Residue replacements in a minibinder against the RESTRICTED TEV MOVEMENT 2 sHSP domain

The target was the sHSP domain of inactive protein RESTRICTED TEV MOVEMENT 2 from Arabidopsis thaliana.

Target sequence: VQYEDFVPKSEWKDQPEATILNIDLTGFAKEQMKVTYVHSSKMIRVTGERPLANRKWSRFNEVFTVPQNCLVDKIHGSFKNNVLTITMPKETITKVAYLPETSRTEAA

Starting binder sequence: QEEEILALFRNLPDGYFYIEYRDPDNDSYYYRLYEEDDDRYLVFYRRNGRWYYYYIDRDGNIIEQ

Computed backbone of the complex, before any changes:
């Protein structure tokens, strides 16, 4: 069995509420890939493999550093239209709003 | 029971994908899936060779089933 290493195209998008990572995985099914968040290194590893012709396989193994301002417990993913989207919500700094009777919360 | 939980991973709706979380310091791992319609995460974890699950809200609080 012969493996061909494949590097998928990826794109980061920075939005006010979240950091978005889009990975073009045309040719792969969602059952052929795995997304792992590694707590110790704060990284997301995306791996996968699929068969090609004549005992060849295409595989990928990519690592992405999660930005420091992300709520790692709220990271989620979706796979639609051949694009794996990993959404990394940002920590929100809430302005002090109206204070009818809330405990005072100074700027975080 | 393990086969049933793994089949749920394989039969997720289109547009949904799980993320495996690994914590090597505690030799533990779990799977998390965000469910937009219910605004919650479905968490699967393995203990002593068995799979268990629970739900958490966006703030990380466990939701009683």
């Amino acid at each position: 069995v012969q493996y061909e290493d494949f590097v998928p195209k990826s794109e980061w998008k920075d939005q006010p509420e979240a950091t978005i990572l889009n990975i073009d995985l045309t040719g792969f099914a969602k059952e052929q890939m795995k997304v792992t968040y590694v707590h110790s290194s704060k990284m997301i590893r995306v791996t996968g493999e699929r068969p090609l012709a004549n005992r060849k396989w295409s595989r990928f193994n990519e690592v992405f550093t999660v930005p420091q301002n992300c709520l790692v417990d709220k990271i989620h993913g979706s796979f639609k239209n051949n694009v794996l989207t990993i959404t990394m919500p940002k920590e929100t700094i809430t302005k002090v709003a109206y204070l009818p009777e809330t405990s005072r919360t100074e700027a975080a | 029971q393990e086969e049933e939980i793994l089949a749920l991973f394989r039969n997720l709706p289109d547009g949904y994908f799980y993320i495996e979380y690994r914590d090597p310091d505690n030799d533990s791992y779990y799977y998390r899936l965000y469910e937009e319609d219910d605004d919650r995460y479905l968490v699967f974890y393995r203990r002593n060779g068995r799979w268990y699950y629970y739900y958490i809200d966006r703030d990380g609080n466990i939701i009683e089933q």

All structures and binding effects described here were computed, not measured.

Predicted binding to the target, given F17Y, I19Q and Y34L, dropped. These replacements sat in a binder loop, strand 1 and strand 2, respectively. Neither the starting design nor the variant could be placed reliably on the target, so contacts could not explain the drop. The starting design remained the running best.

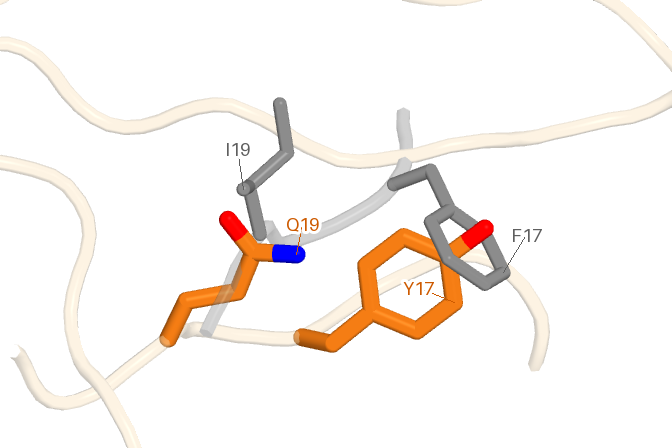
F17Y and I19Q, with the old binder laid onto the new pose, old side chains gray and new ones orange; target residues, blue in close-ups, were too distant to draw. Here and below, any dashes link polar atoms that lie close in one sampled model; the description keeps to bonds found in a majority of the models.

The binder bearing E64R was predicted to stick to the target better than the running best. This loop replacement reversed a charge, and the binder now took up a credible position. Yet its R64 made no lasting contact with the target, so the benefit was presumably indirect. E64R was carried forward.

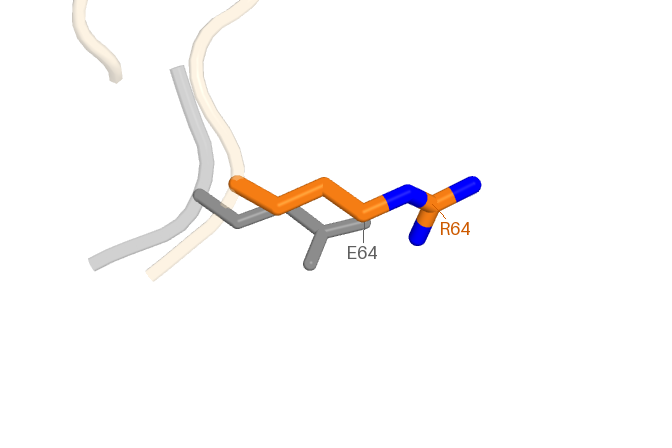
E64R, with no target residue near enough to draw.

With R22L, D23E and R32D, the modelled hold on the target loosened greatly. Binder R22, in strand 1, had formed backbone hydrogen bonds with target Y37 and H39, while binder D23 only grazed that histidine. In strand 2, binder R32 had hydrogen-bonded to the backbone of target D73. The variant had no dependable placement. An aspartate facing target D73 may have been repelled, but that replacement was not tested alone. None was kept.

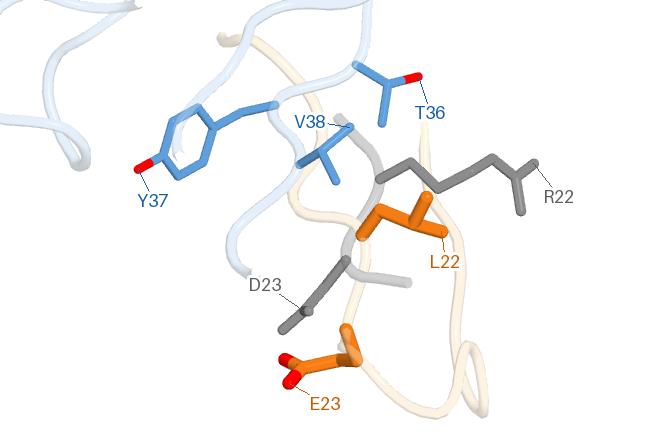
R22L and D23E beside target T36, Y37 and V38, with the old binder laid onto the new pose.

The predicted effect of F9Q and E20Q on affinity was slightly beneficial. In the binder's helix, F9 had only brushed target K30, whereas Q9 rested against target K30 and E31, a charged patch plausibly suited to a polar side chain. In strand 1, binder Q20 gave up the glutamate's salt bridge to target K34 but kept the backbone pairing with target V35 and Y37 and the hydrogen bond to T36. Both replacements were carried forward, their separate contributions unknown.

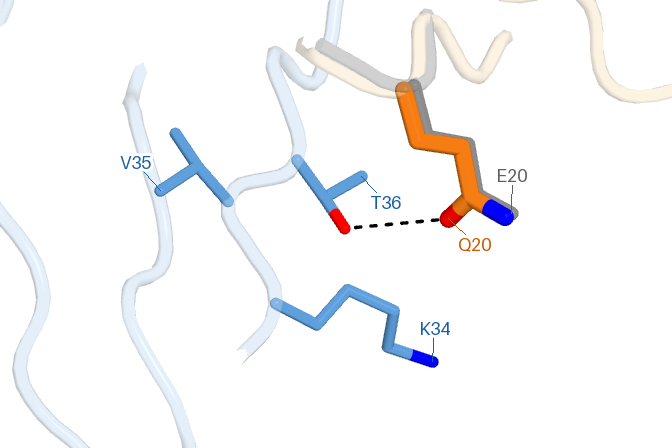
E20Q beside target K34, V35 and T36.

Computed binding, given L6R, N11S and R32V, rose. Little changed in the binder's helix, where position 6 still grazed target E31 and position 11 stayed out of contact. Binder R32 had formed a salt bridge with target D73; the smaller V32 merely brushed target I75, and binder Y21 now lay against D73. Valine suits a strand and may have made room for the tyrosine, though credit could not be assigned. All three were kept.

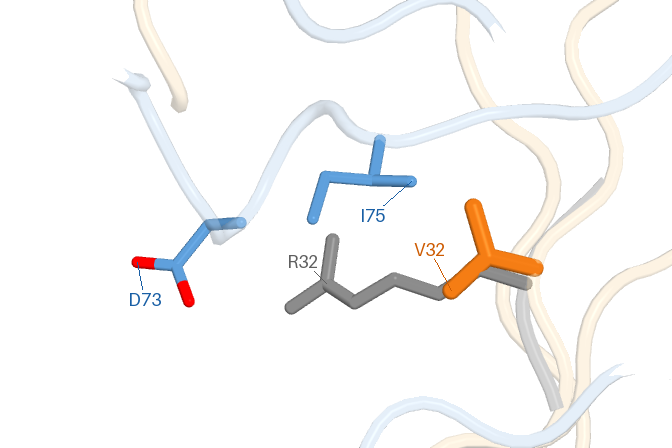
R32V beside target D73 and I75.

The binder bearing Y21P and Y41W was predicted to stick far worse than the running best. Binder Y21 had contacted target Y37, H39 and D73 and hydrogen-bonded to the backbone of V72 and I75. Binder Y41, in strand 3, had leaned on target K74 and H76. No reliable arrangement remained. Proline lacks a backbone amide hydrogen and probably disturbed strand 1, although the bulky tryptophan may have contributed. Both were discarded.

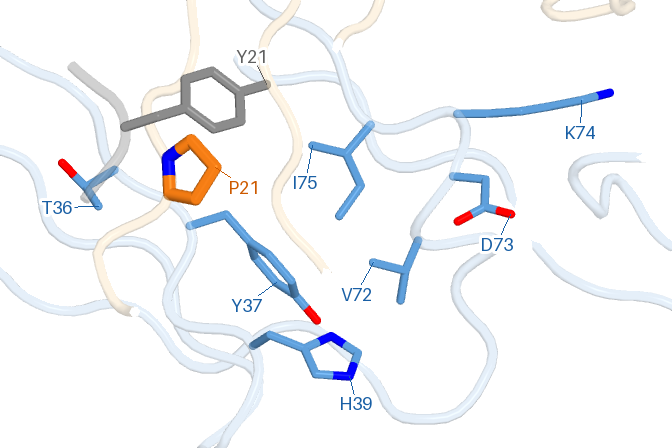
Y21P among target Y37, H39 and V72 to I75.

With R22F, the predicted hold was essentially unchanged. Binder F22 kept the backbone pairing with target Y37 and extended it to H39. Elsewhere, binder R10 gained a salt bridge to target E31, while binder Y21 lost contact with target D73. Because position 22 bonded through its backbone, either side chain could apparently serve here. The running best stayed as it was.

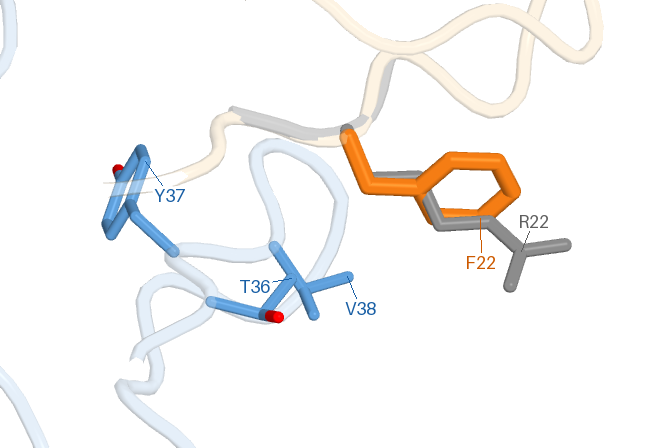
R22F beside target T36, Y37 and V38.

The expected effect of S11E, Y18F and R22F on affinity was beneficial. Binder F22 again paired with target Y37 and H39, and binder E2 gained a salt bridge to target K34. Binder positions 11, in the helix, and 18, in a loop, had no persistent target contact before or after. Since R22F alone had been neutral, the gain seemed to need at least one of these replacements, perhaps acting through the binder's own fold. All three were carried forward.

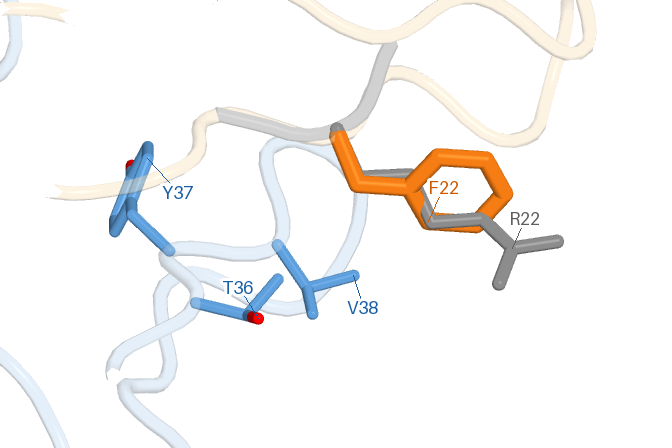
R22F in this variant, with target T36, Y37 and V38.

Predicted binding, given R10N, Q20R and Y41L, dropped. Binder N10 still touched target E31, and binder L41 still touched target K74 and H76. Binder R20 preserved the strand pairing but brought a positive charge close to target K34. That repulsion was a plausible cause, although binder R58 also lost its backbone hydrogen bond to target K74. The variant was set aside.

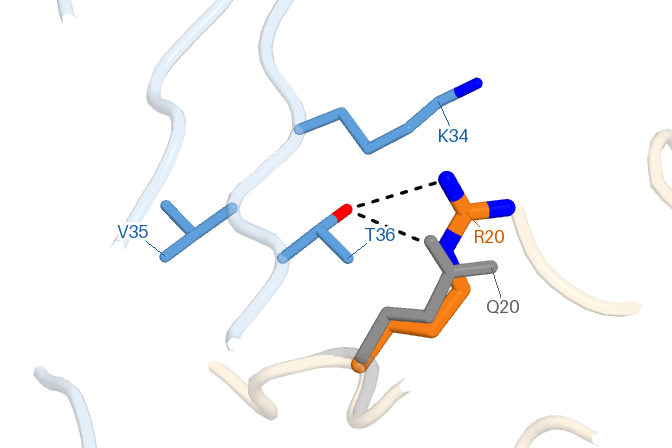
Q20R beside target K34, V35 and T36.

The binder bearing Q9F and F22R, both returns to starting residues, was predicted to stick far worse than the running best. Binder F9 contacted target K30 but not E31, and binder R22 put its charge near target K34. The salt bridge from binder E2 disappeared, as did backbone hydrogen bonds from binder G15 and Y16 to target S78 and K30. Given the earlier neutral exchange at position 22, charge repulsion alone seemed insufficient to explain so large a loss. Neither reversal was kept.

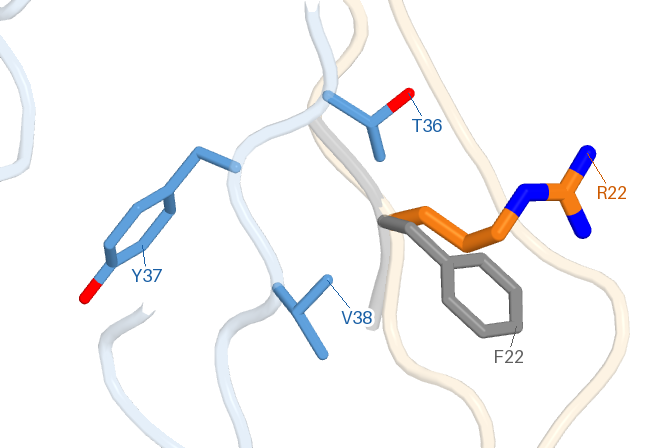
F22R beside target T36, Y37 and V38.

With E2D and F17Q, the computed hold loosened greatly. Binder F17 had reached from its loop into a largely hydrophobic site formed by target K30, M33, V35, S78, F79 and L84. Glutamine added a backbone hydrogen bond with target G77 but no longer touched K30, V35 or F79. In the binder's helix, the shorter D2 lost the salt bridge to target K34. Poorer filling of the site probably mattered, though the effects were not separated. Both were rejected.

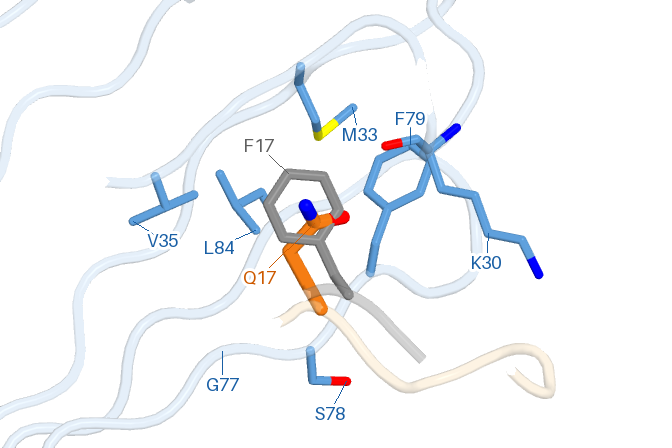
F17Q among target K30, M33, V35, G77, S78, F79 and L84.

The predicted effect of D23N and I56R on affinity was slightly beneficial. Binder N23 only skimmed target H39, as the aspartate had. In strand 4, binder I56 had made no regular contact, whereas R56 hydrogen-bonded to the backbone of target D73. Arginine's long reach may have helped, but so may the removal of a charge at position 23. Both joined the running best.

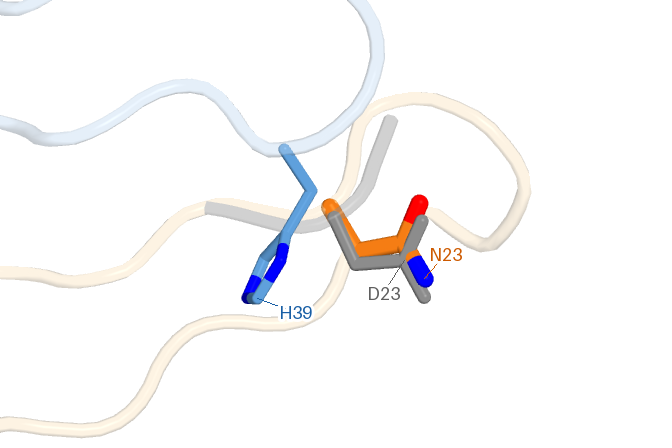
D23N beside target H39.

Modelled binding, given A7E, N26R and R58E, stayed about level. Binder positions 7, in the helix, and 26, in a loop, remained without stable target contacts. Binder loop residue 58 bonded to target K74 through its own backbone, which likely explained why the bond survived a charge reversal. None was carried forward.

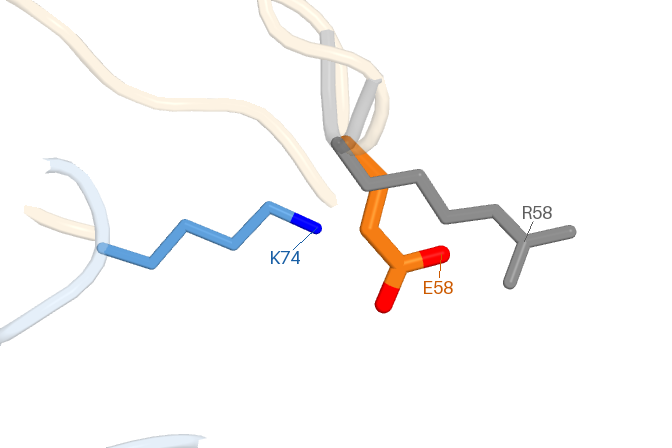
R58E beside target K74.

The binder bearing I19K, Y21N and D25N was predicted to stick far worse than the running best. Binder I19 had nestled against target V35, I75 and H76, and binder Y21 against target Y37 and D73; binder loop residue D25 had hardly reached target S40. The variant could not be positioned with confidence. Burying lysine among nonpolar side chains is costly, making I19K a reasonable suspect, but this variant could not single it out. All three were discarded.

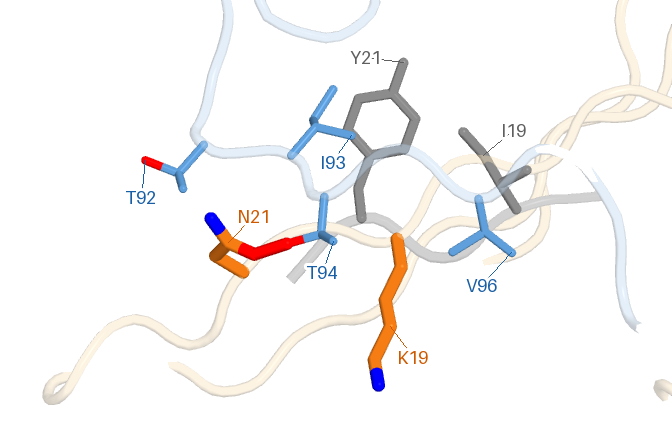
Y21N and I19K with target T92, I93, T94 and V96, the old binder laid onto the new pose.

With E36P and F44L, the expected hold was about the same. Neither binder position, in a loop and strand 3 respectively, engaged the target consistently before or after. Gains elsewhere, including binder D14 against target K80, may have offset lost hydrogen bonds to target K30 and H39. The running best was retained.

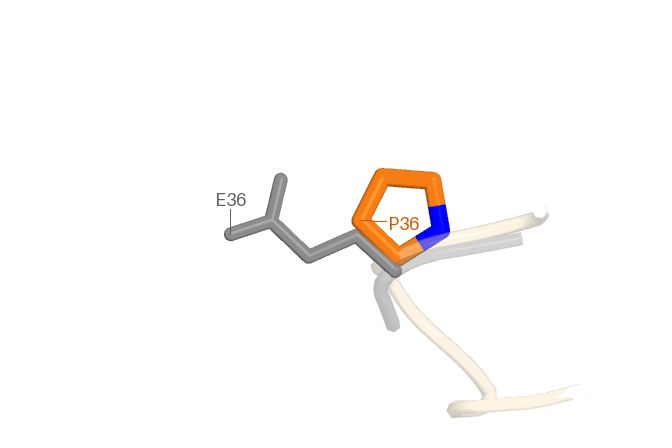
E36P, with no target residue near enough to draw.

Essentially no effect on affinity was expected from Y21N alone. The binder lost the tyrosine's contacts with target Y37 and D73 and its hydrogen bonds to V72 and I75, while the asparagine bonded to target H39 instead. A well-connected residue thus proved replaceable. This strengthened the suspicion against I19K, and suggested that the Y21P variant had suffered from more than a missing ring. Y21N was not kept.

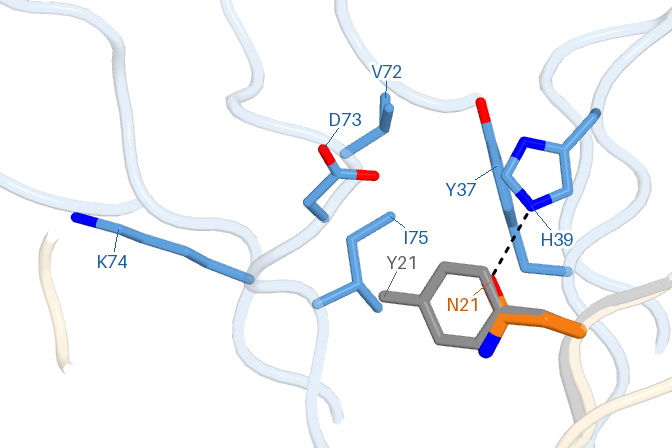
Y21N among target Y37, H39 and V72 to I75.

Predicted binding, given D14E, F22W and Y41Q, stayed roughly level. Binder loop residue E14 settled against target K80, which the shorter aspartate had only grazed. Binder W22 kept the backbone pairing and added contact with target V38. Binder Q41 traded the tyrosine's packing against target K74 and H76 for a hydrogen bond to the K74 backbone. These changes may have cancelled or each mattered little, and none was adopted.

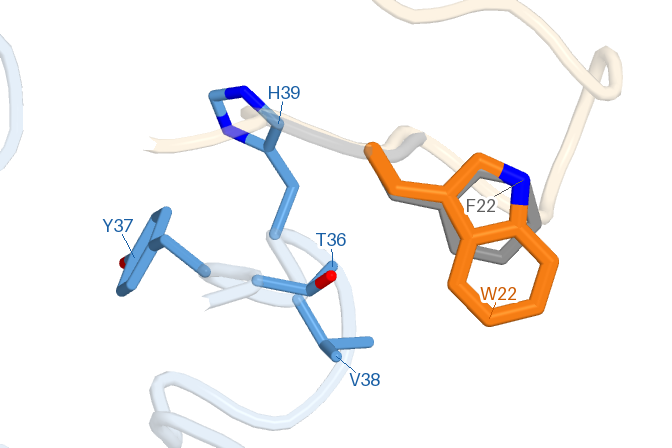
F22W beside target T36, Y37, V38 and H39.

The binder bearing R10D was predicted to stick far worse than the running best. Binder R10 had lain against target E31, and aspartate put a negative charge beside that glutamate. Binder L12 and P13 also lost their backbone hydrogen bonds to target K30. This lone replacement accounted for the loss, most likely through repulsion that unsettled the neighbouring loop. It was rejected.

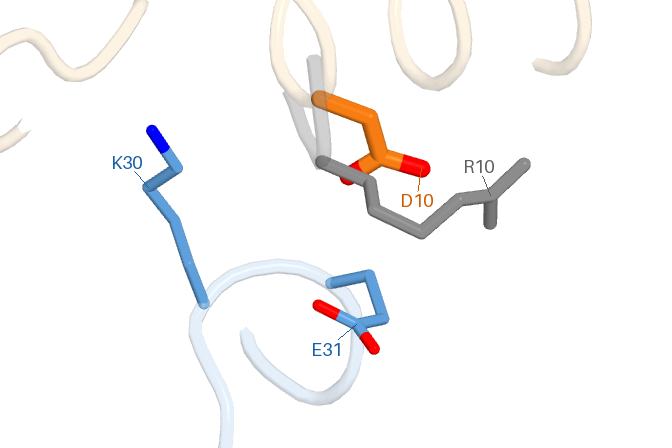
R10D beside target K30 and E31.

The best design overall was the variant that introduced D23N and I56R. Relative to the start it carried L6R, F9Q, N11E, Y18F, E20Q, R22F, D23N, R32V, I56R and E64R, and it was predicted to bind far better, with a confidently modelled interface.

Final binder sequence: QEEEIRALQRELPDGYFFIQYFNPDNDSYYYVLYEEDDDRYLVFYRRNGRWYYYYRDRDGNIIRQ

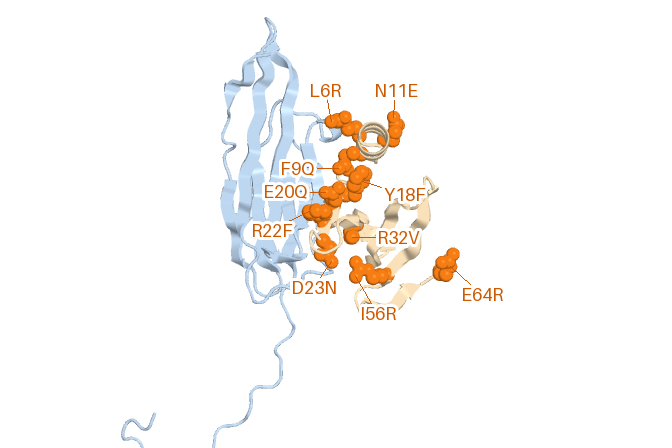
The whole final complex, with the target pale blue, the binder pale orange and side chains that differ from the start as orange spheres.

The predictions favored a binder whose strand 1 paired, through the backbone of positions 20 and 22, with target V35, Y37 and H39. Beside that pairing they favored hydrophobic side chains: phenylalanine at binder position 17 against target M33, V35, F79 and L84, and isoleucine at 19 against target V35, I75 and H76. Near target K34, uncharged binder residues fared best, with glutamine at 20 and an aromatic residue at 22.

Around this core, the favored binder set Q9 and R10 against target E31, while the backbone of its loop from L12 to Y16 bonded to target K30, S78 and F79. Binder Y21, Y41 and R56 met the target stretch from V72 to H76, although asparagine at 21 and glutamine at 41 were tolerated. Positions without direct contacts, such as binder 64, also counted.

The predictions argued most clearly against a negative charge at binder position 10. On the less direct evidence of combined replacements, they also disfavored polar or charged residues at binder positions 17 and 19, phenylalanine at 9, arginine at 20, proline at 21 and aspartate at 32.